# Fitting a minibinder to the surface of RuvC

The surface we are covering is an exposed strand with aromatic side chains, a neighbouring helix and a few polar loops. It belongs to RuvC from Acidaminococcaceae, a nuclease that resolves DNA crossover junctions. Our 69-residue minibinder lays its second and third helices across it. Every structure and binding effect you will meet here is predicted by computation, not measured.

The target sequence: MLALGIDPGTAICGYGVVEMKGSVMKPVFYGSILTDKDWRPEERLLKIHQDVSDIIGHFQPEFMSIEKLYFNRNVNTAIPVAQARGVVLLAAAEHNLPILEFTPMQIKKSVTGTGGAGKNQIIFMVRRLLGIREEINPDDTADALAAAICGLNQARVLQLQAKGGARIGEILEKQRNPLSKR

The starting binder: MSYIEQLANAKSFREYQELFREALRASVRALRSASSSRERRRALSDLRLFGAAANAIQLKWAERGFDEQ

Backbone model:
Amino acid sequence: MLALGIDPGTAICGYGVVEMKGSVMKPVFYGSILTDKDWRPEERLLKIHQDVSDIIGHFQPEFMSIEKLYFNRNVNTAIPVAQARGVVLLAAAEHNLPILEFTPMQIKKSVTGTGGAGKNQIIFMVRRLLGIREEINPDDTADALAAAICGLNQARVLQLQAKGGARIGEILEKQRNPLSKR
Amino acid sequence: MSYIEQLANAKSFREYQELFREALRASVRALRSASSSRERRRALSDLRLFGAAANAIQLKWAERGFDEQ
Repeated sequence: MLALGIDPGTAICGYGVVEMKGSVMKPVFYGSILTDKDWRPEERLLKIHQDVSDIIGHFQPEFMSIEKLYFNRNVNTAIPVAQARGVVLLAAAEHNLPILEFTPMQIKKSVTGTGGAGKNQIIFMVRRLLGIREEINPDDTADALAAAICGLNQARVLQLQAKGGARIGEILEKQRNPLSKR
Repeated sequence: MSYIEQLANAKSFREYQELFREALRASVRALRSASSSRERRRALSDLRLFGAAANAIQLKWAERGFDEQ
């Protein structure tokens, strides 16, 4: 089972491709998309879309895992994240890639066992769960990997609950758009 | 010249990005063409080495101030 985690942002967009076989998770490819602040905003968003679309096309993940956008008190930080997130969602839709969305608390609980975990605890557990011995930089990469881990844990549960032989992509498609059953 | 060396020698961040896309495409092609478990493990190892090296080089570009100071 192969998942793509995304931590969206215009300056830094984290991504992580993670494979799960049985109970073992392994990183396949991870990093961040950096954009130059001197570029026009539409060029920065285009770069994010192109790179995410390339990752989806290359690795053929079964779903994308992404954090739900929370309303926050600082609109100046929320708008750039929402714009990058919109472009990432568009790339997924163009590839017919099912999307799992999680709250920050769901991701933290899935990775660390507690919804109140701090950044360092999340990074430590991401490294432990995936067998990554080197530092993960920037933190956005670790957040994307955490989203992927959370998505894999949920996808495993859904697949075990489904009748035998169902592929995870089919399960997620039916849940996301019930009208597609017609 | 290896893709890691080409990335390290890029003259601009746009050149780095084009080389990264080309190198990623080539690395994934090698993974897809692996015909044994040993070849697959080697291709995955090479992909992770490429990713780590590319990330380190990209962070140097970020330090040149195209992010805020």

Initially, the binder's Phe20, Leu24, Leu47 and Phe50 gather around target Phe29, while its Asn55 and Gln58 hydrogen-bond to the target's backbone. Each trial mutates the working design, meaning the best one so far.

## Trial 1: N55R/F66H

With N55R/F66H, computed binding goes down sharply. Binder Asn55, in helix 3, had hydrogen-bonded to the backbone of target Asn137, and Phe66, in a loop, had rested on target Leu34, Thr35 and Asp36. The variant has no reliable pose. Arginine is longer and histidine more polar than what they replace, so either could be responsible.

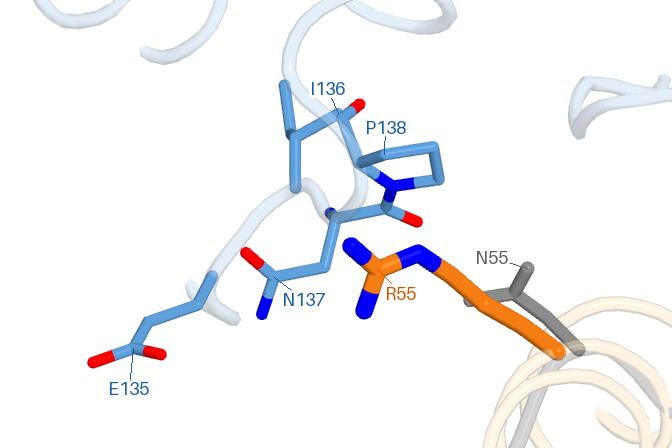
N55R laid onto the earlier pose near target Asn137 and Pro138, with the old side chain gray, the new one orange and target residues blue. Throughout, dashed lines are the polar contacts of just the one model drawn; the description keeps to bonds found in a majority of the models.

## Trial 2: L47I

L47I ranks far lower. In helix 3, binder Leu47 touches target Phe29 and Phe59, whereas isoleucine here reaches only Phe29. Both side chains are hydrophobic and equal in size, but isoleucine branches nearer the backbone, which probably suits this aromatic patch less well.

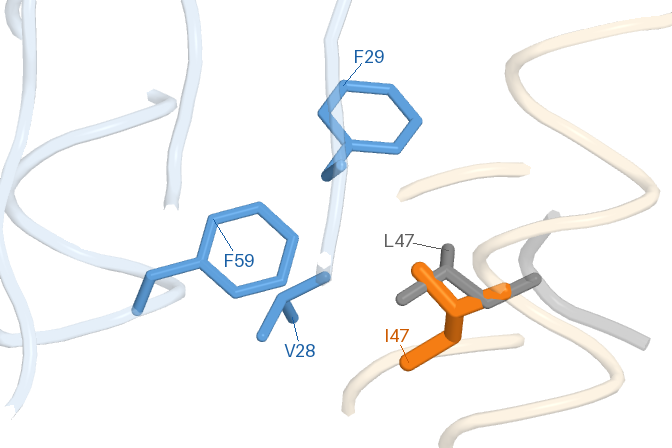
L47I beside target Val28, Phe29 and Phe59.

## Trial 3: R14F/D67E

R14F/D67E ranks better and becomes the working design. Neither binder position, 14 in helix 2 or 67 in a loop, holds a lasting target contact before or after. Elsewhere, binder Arg21 gains a salt bridge to target Asp51. Any benefit seems indirect, and we cannot assign it to either mutation.

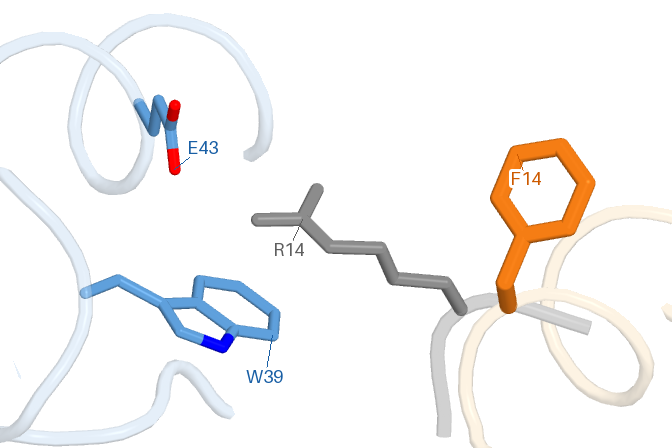
R14F with target Trp39 and Glu43.

## Trial 4: L47V/G51E

Computed binding drops a long way with L47V/G51E, so we drop both mutations. In helix 3, binder Leu47 had contacted target Val28, Phe29 and Phe59, while Gly51 grazed Phe29 and Tyr30. Now no dependable pose emerges. Valine may be too short, or glutamate may force bulk and charge against the strand.

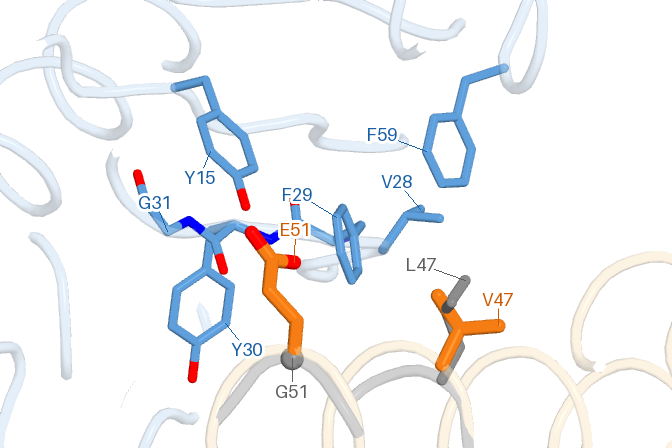
L47V/G51E laid onto the earlier pose, with target Phe29, Tyr30 and Phe59.

## Trial 5: N55D

On its own, N55D ranks much worse. Binder Asn55 had hydrogen-bonded to the backbone of target Asn137, and the aspartate variant cannot be placed with confidence. Aspartate has nearly the same shape, but it is charged and its side chain cannot donate a hydrogen bond. The inference is that this site needs the neutral amide.

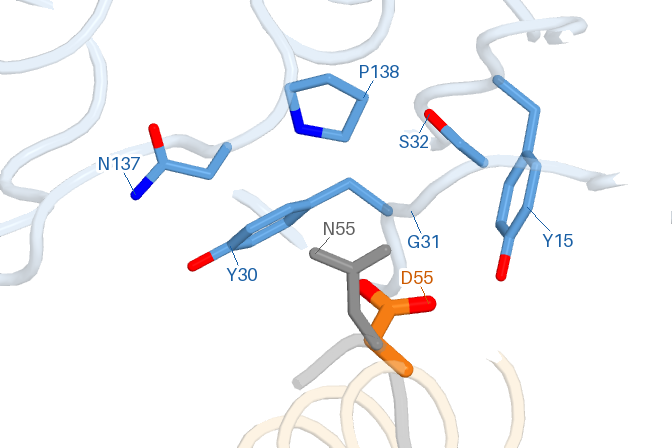
N55D among target Gly31, Ser32, Asn137 and Pro138.

## Trial 6: A52V

Computed binding goes up with A52V, and we carry it forward. Binder Ala52, in helix 3, only brushed target Glu134, whereas valine settles against target Tyr30. A little more hydrophobic bulk beside that ring plausibly helps, even though binder Arg48 loses touch with target Pro27.

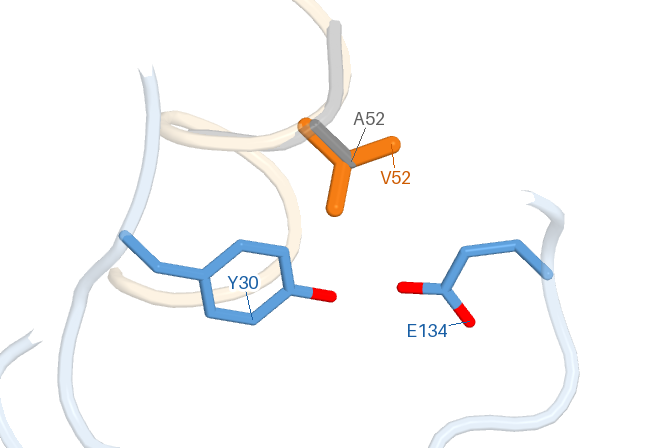
A52V next to target Tyr30 and Glu134.

## Trial 7: S2T

S2T leaves the ranking essentially unchanged, and we keep serine. This position lies in the binder's opening loop, where neither small hydroxyl side chain engages the target.

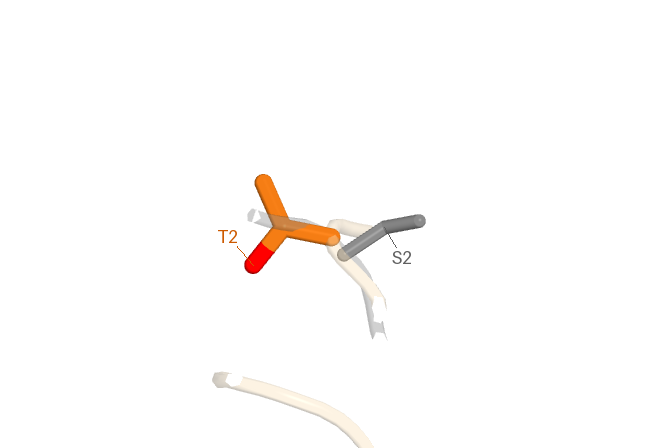
S2T, with no target residue close enough to draw.

## Trial 8: N9S

N9S ranks about level and is not adopted. Neither asparagine nor serine makes a lasting target contact from this spot in the binder's first helix. Binder Arg48 slips off target Ile132, at no apparent cost.

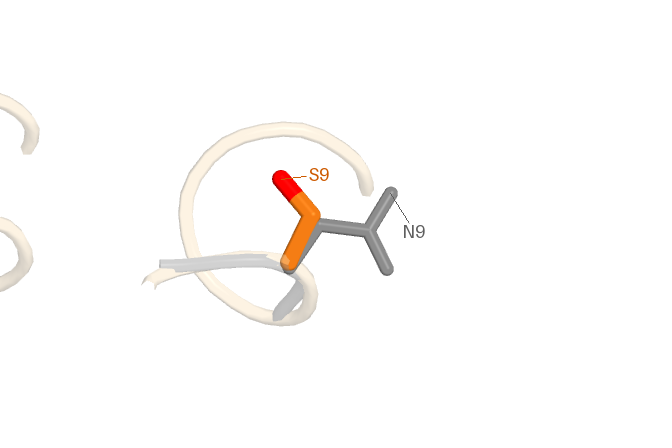
N9S, with no target residue near enough to show.

## Trial 9: L44A

Computed binding holds roughly steady with L44A, so the working design stands. Binder Leu44, in helix 3, only skimmed target Val28, and alanine falls short of it. Binder Arg32 also loses its hydrogen bond to target Gly57, and binder Arg48 lets go of Gly131 and Ile132. These contacts appear to contribute little.

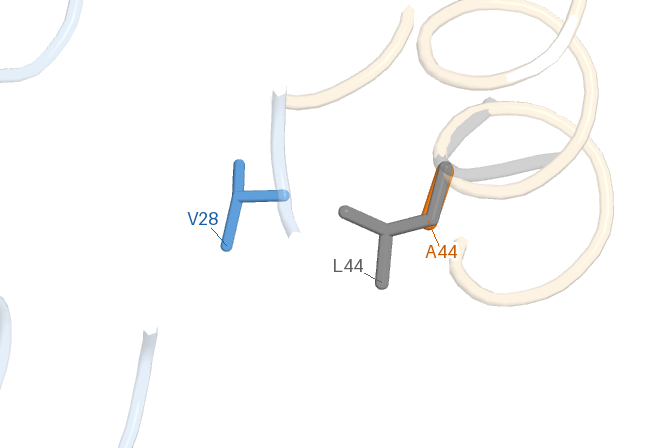
L44A opposite target Val28.

## Trial 10: R25L/V28L

The pair R25L/V28L ranks far below the working design. From helix 2, binder Arg25 had lain against target His58, and binder Val28 against His58 and Phe59. The variant's placement is uncertain. Leucine could crowd position 28 or be a poor substitute for the long, charged arginine at 25, and this trial cannot separate the two.

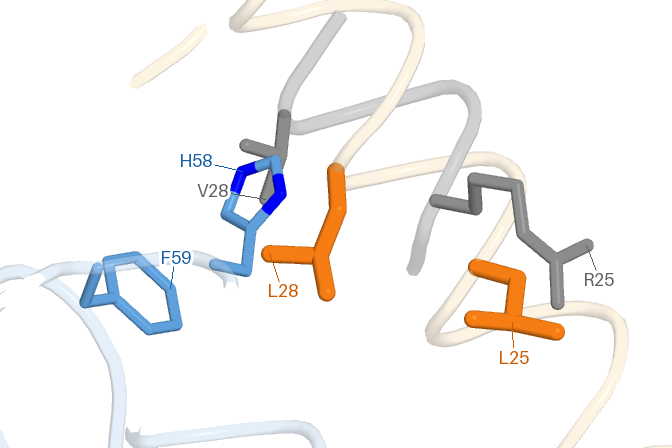
R25L/V28L facing target His58 and Phe59.

## Trial 11: R48Y

R48Y ranks higher and joins the working design. Binder Arg48, in helix 3, had hydrogen-bonded to the backbone of target Gly131, touched Ile132 and formed a salt bridge with Glu134. Tyrosine instead lies against target Pro27, Tyr30 and Glu134, hydrogen-bonding to the last two. A rigid ring with a polar tip seems well matched to this mixed surface. Binder Asn55 also gains contact with target Gly31 and a hydrogen bond to the backbone of Ser32.

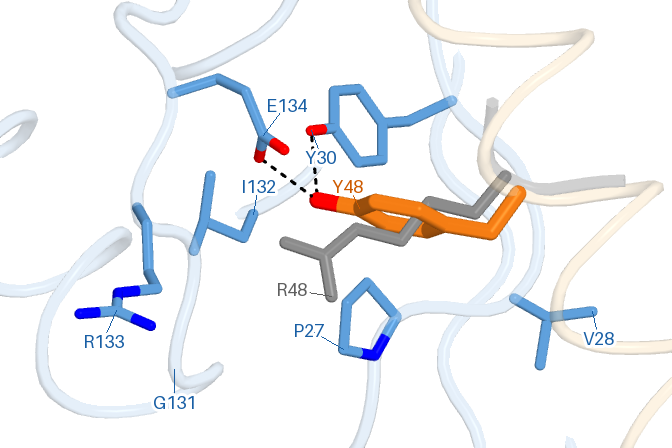
R48Y with target Pro27, Tyr30, Gly131, Ile132 and Glu134.

## Trial 12: F20W/R29S

F20W/R29S makes little difference to computed binding, and we keep neither mutation. In helix 2, tryptophan preserves binder Phe20's contact with target Phe29 and extends to target Ile55, while binder position 29 stays out of contact. Binder Gln17 gains hydrogen bonds to target Lys47 and Asp51. Extra contacts, you can see, need not improve the ranking.

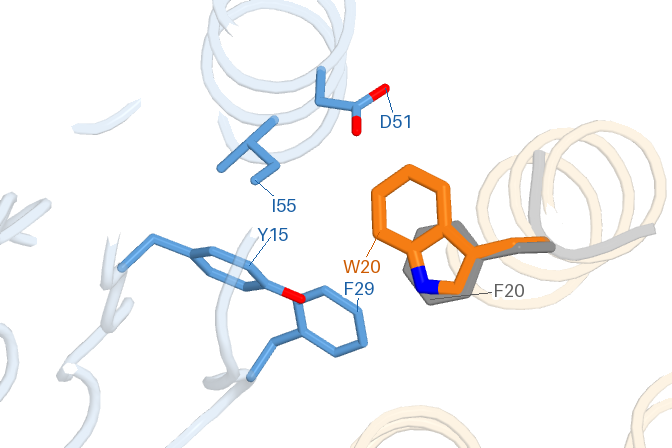
F20W near target Tyr15, Phe29, Asp51 and Ile55.

## Trial 13: V52K

Computed binding goes down with V52K, so valine stays. By now, binder Val52 touches target Tyr30 and Glu134 only lightly. Lysine forms a salt bridge with Glu134 but leaves Tyr30. A compact hydrophobic group probably serves better here than a flexible charged one, whose salt bridge must compete with water.

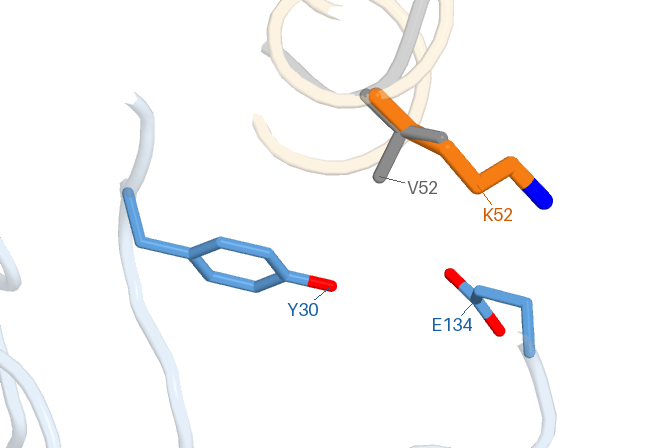
V52K alongside target Tyr30 and Glu134.

## Trial 14: N55R

N55R, this time alone, ranks far worse. Binder Asn55 had nestled against target Gly31 and hydrogen-bonded to the backbones of Ser32 and Asn137. With arginine, no trustworthy pose is found. Taken with the aspartate result, this suggests a tight site that wants a short, uncharged hydrogen-bonding group.

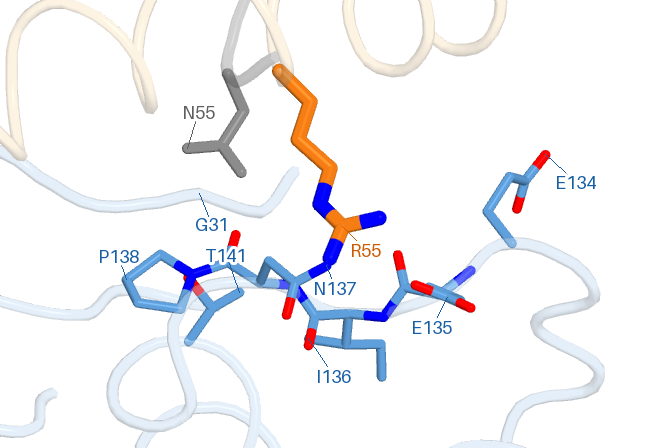
N55R laid onto the earlier pose, with target Gly31, Glu134, Asn137 and Pro138.

## Trial 15: L47I/Y48R

L47I/Y48R ranks lower and is set aside. Binder Ile47 keeps leucine's contacts with target Phe29 and Phe59 this time, so isoleucine does not always lose Phe59. Binder Arg48 touches target Pro27 and forms a salt bridge with Glu134, but gives up tyrosine's packing and hydrogen bond with Tyr30. Earlier trials favor leucine and tyrosine individually, so both mutations may contribute.

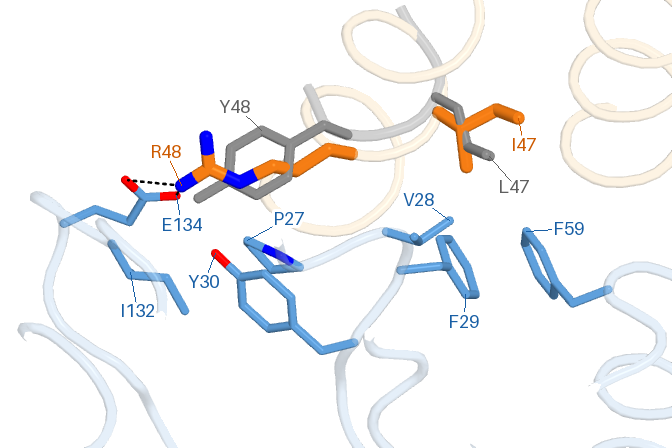
L47I/Y48R with target Pro27, Phe29, Tyr30, Phe59 and Glu134.

## Trial 16: F14E

With F14E the ranking hardly moves, and phenylalanine remains. Neither side chain holds on to the target from this position in binder helix 2. Since a ring and an acid do about equally well, the gain in trial 3 probably does not depend on an aromatic group here.

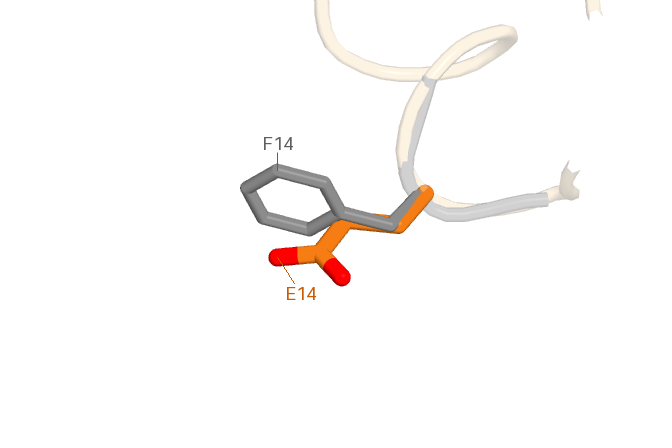
F14E, with no target residue within drawing range.

## What this target wants

The best design carries R14F/R48Y/A52V/D67E. It ranks far better than the start, and its interface is predicted with confidence.

Its sequence: MSYIEQLANAKSFFEYQELFREALRASVRALRSASSSRERRRALSDLYLFGVAANAIQLKWAERGFEEQ

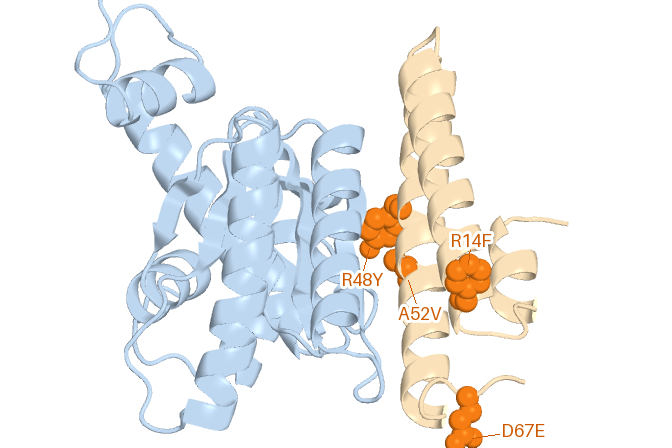
The final complex, target pale blue and binder pale orange, with side chains that differ from the start as orange spheres.

The predictions favor a hydrophobic centre, with binder Phe20, Leu24, Leu47 and Phe50 around target Phe29, and binder Leu24, Val28 and Leu47 against target Phe59. At binder position 47, they prefer leucine to isoleucine. Beside target Tyr30, they favor tyrosine at binder position 48, for packing and hydrogen bonding, and a small hydrophobic residue such as valine at 52.

At binder position 55, the predictions favor asparagine's neutral amide, facing the backbone of target Ser32 and Asn137. Binder Gln58 and Phe66 continue the interface along target Leu34, though neither is tested alone. Binder positions 2, 9, 14 and 44 appear tolerant.

The predictions argue against aspartate or arginine at binder position 55, and against trading contact with target Tyr30 for a salt bridge to Glu134. They also suggest caution at binder positions 25, 28 and 51, where the evidence comes only from paired mutations.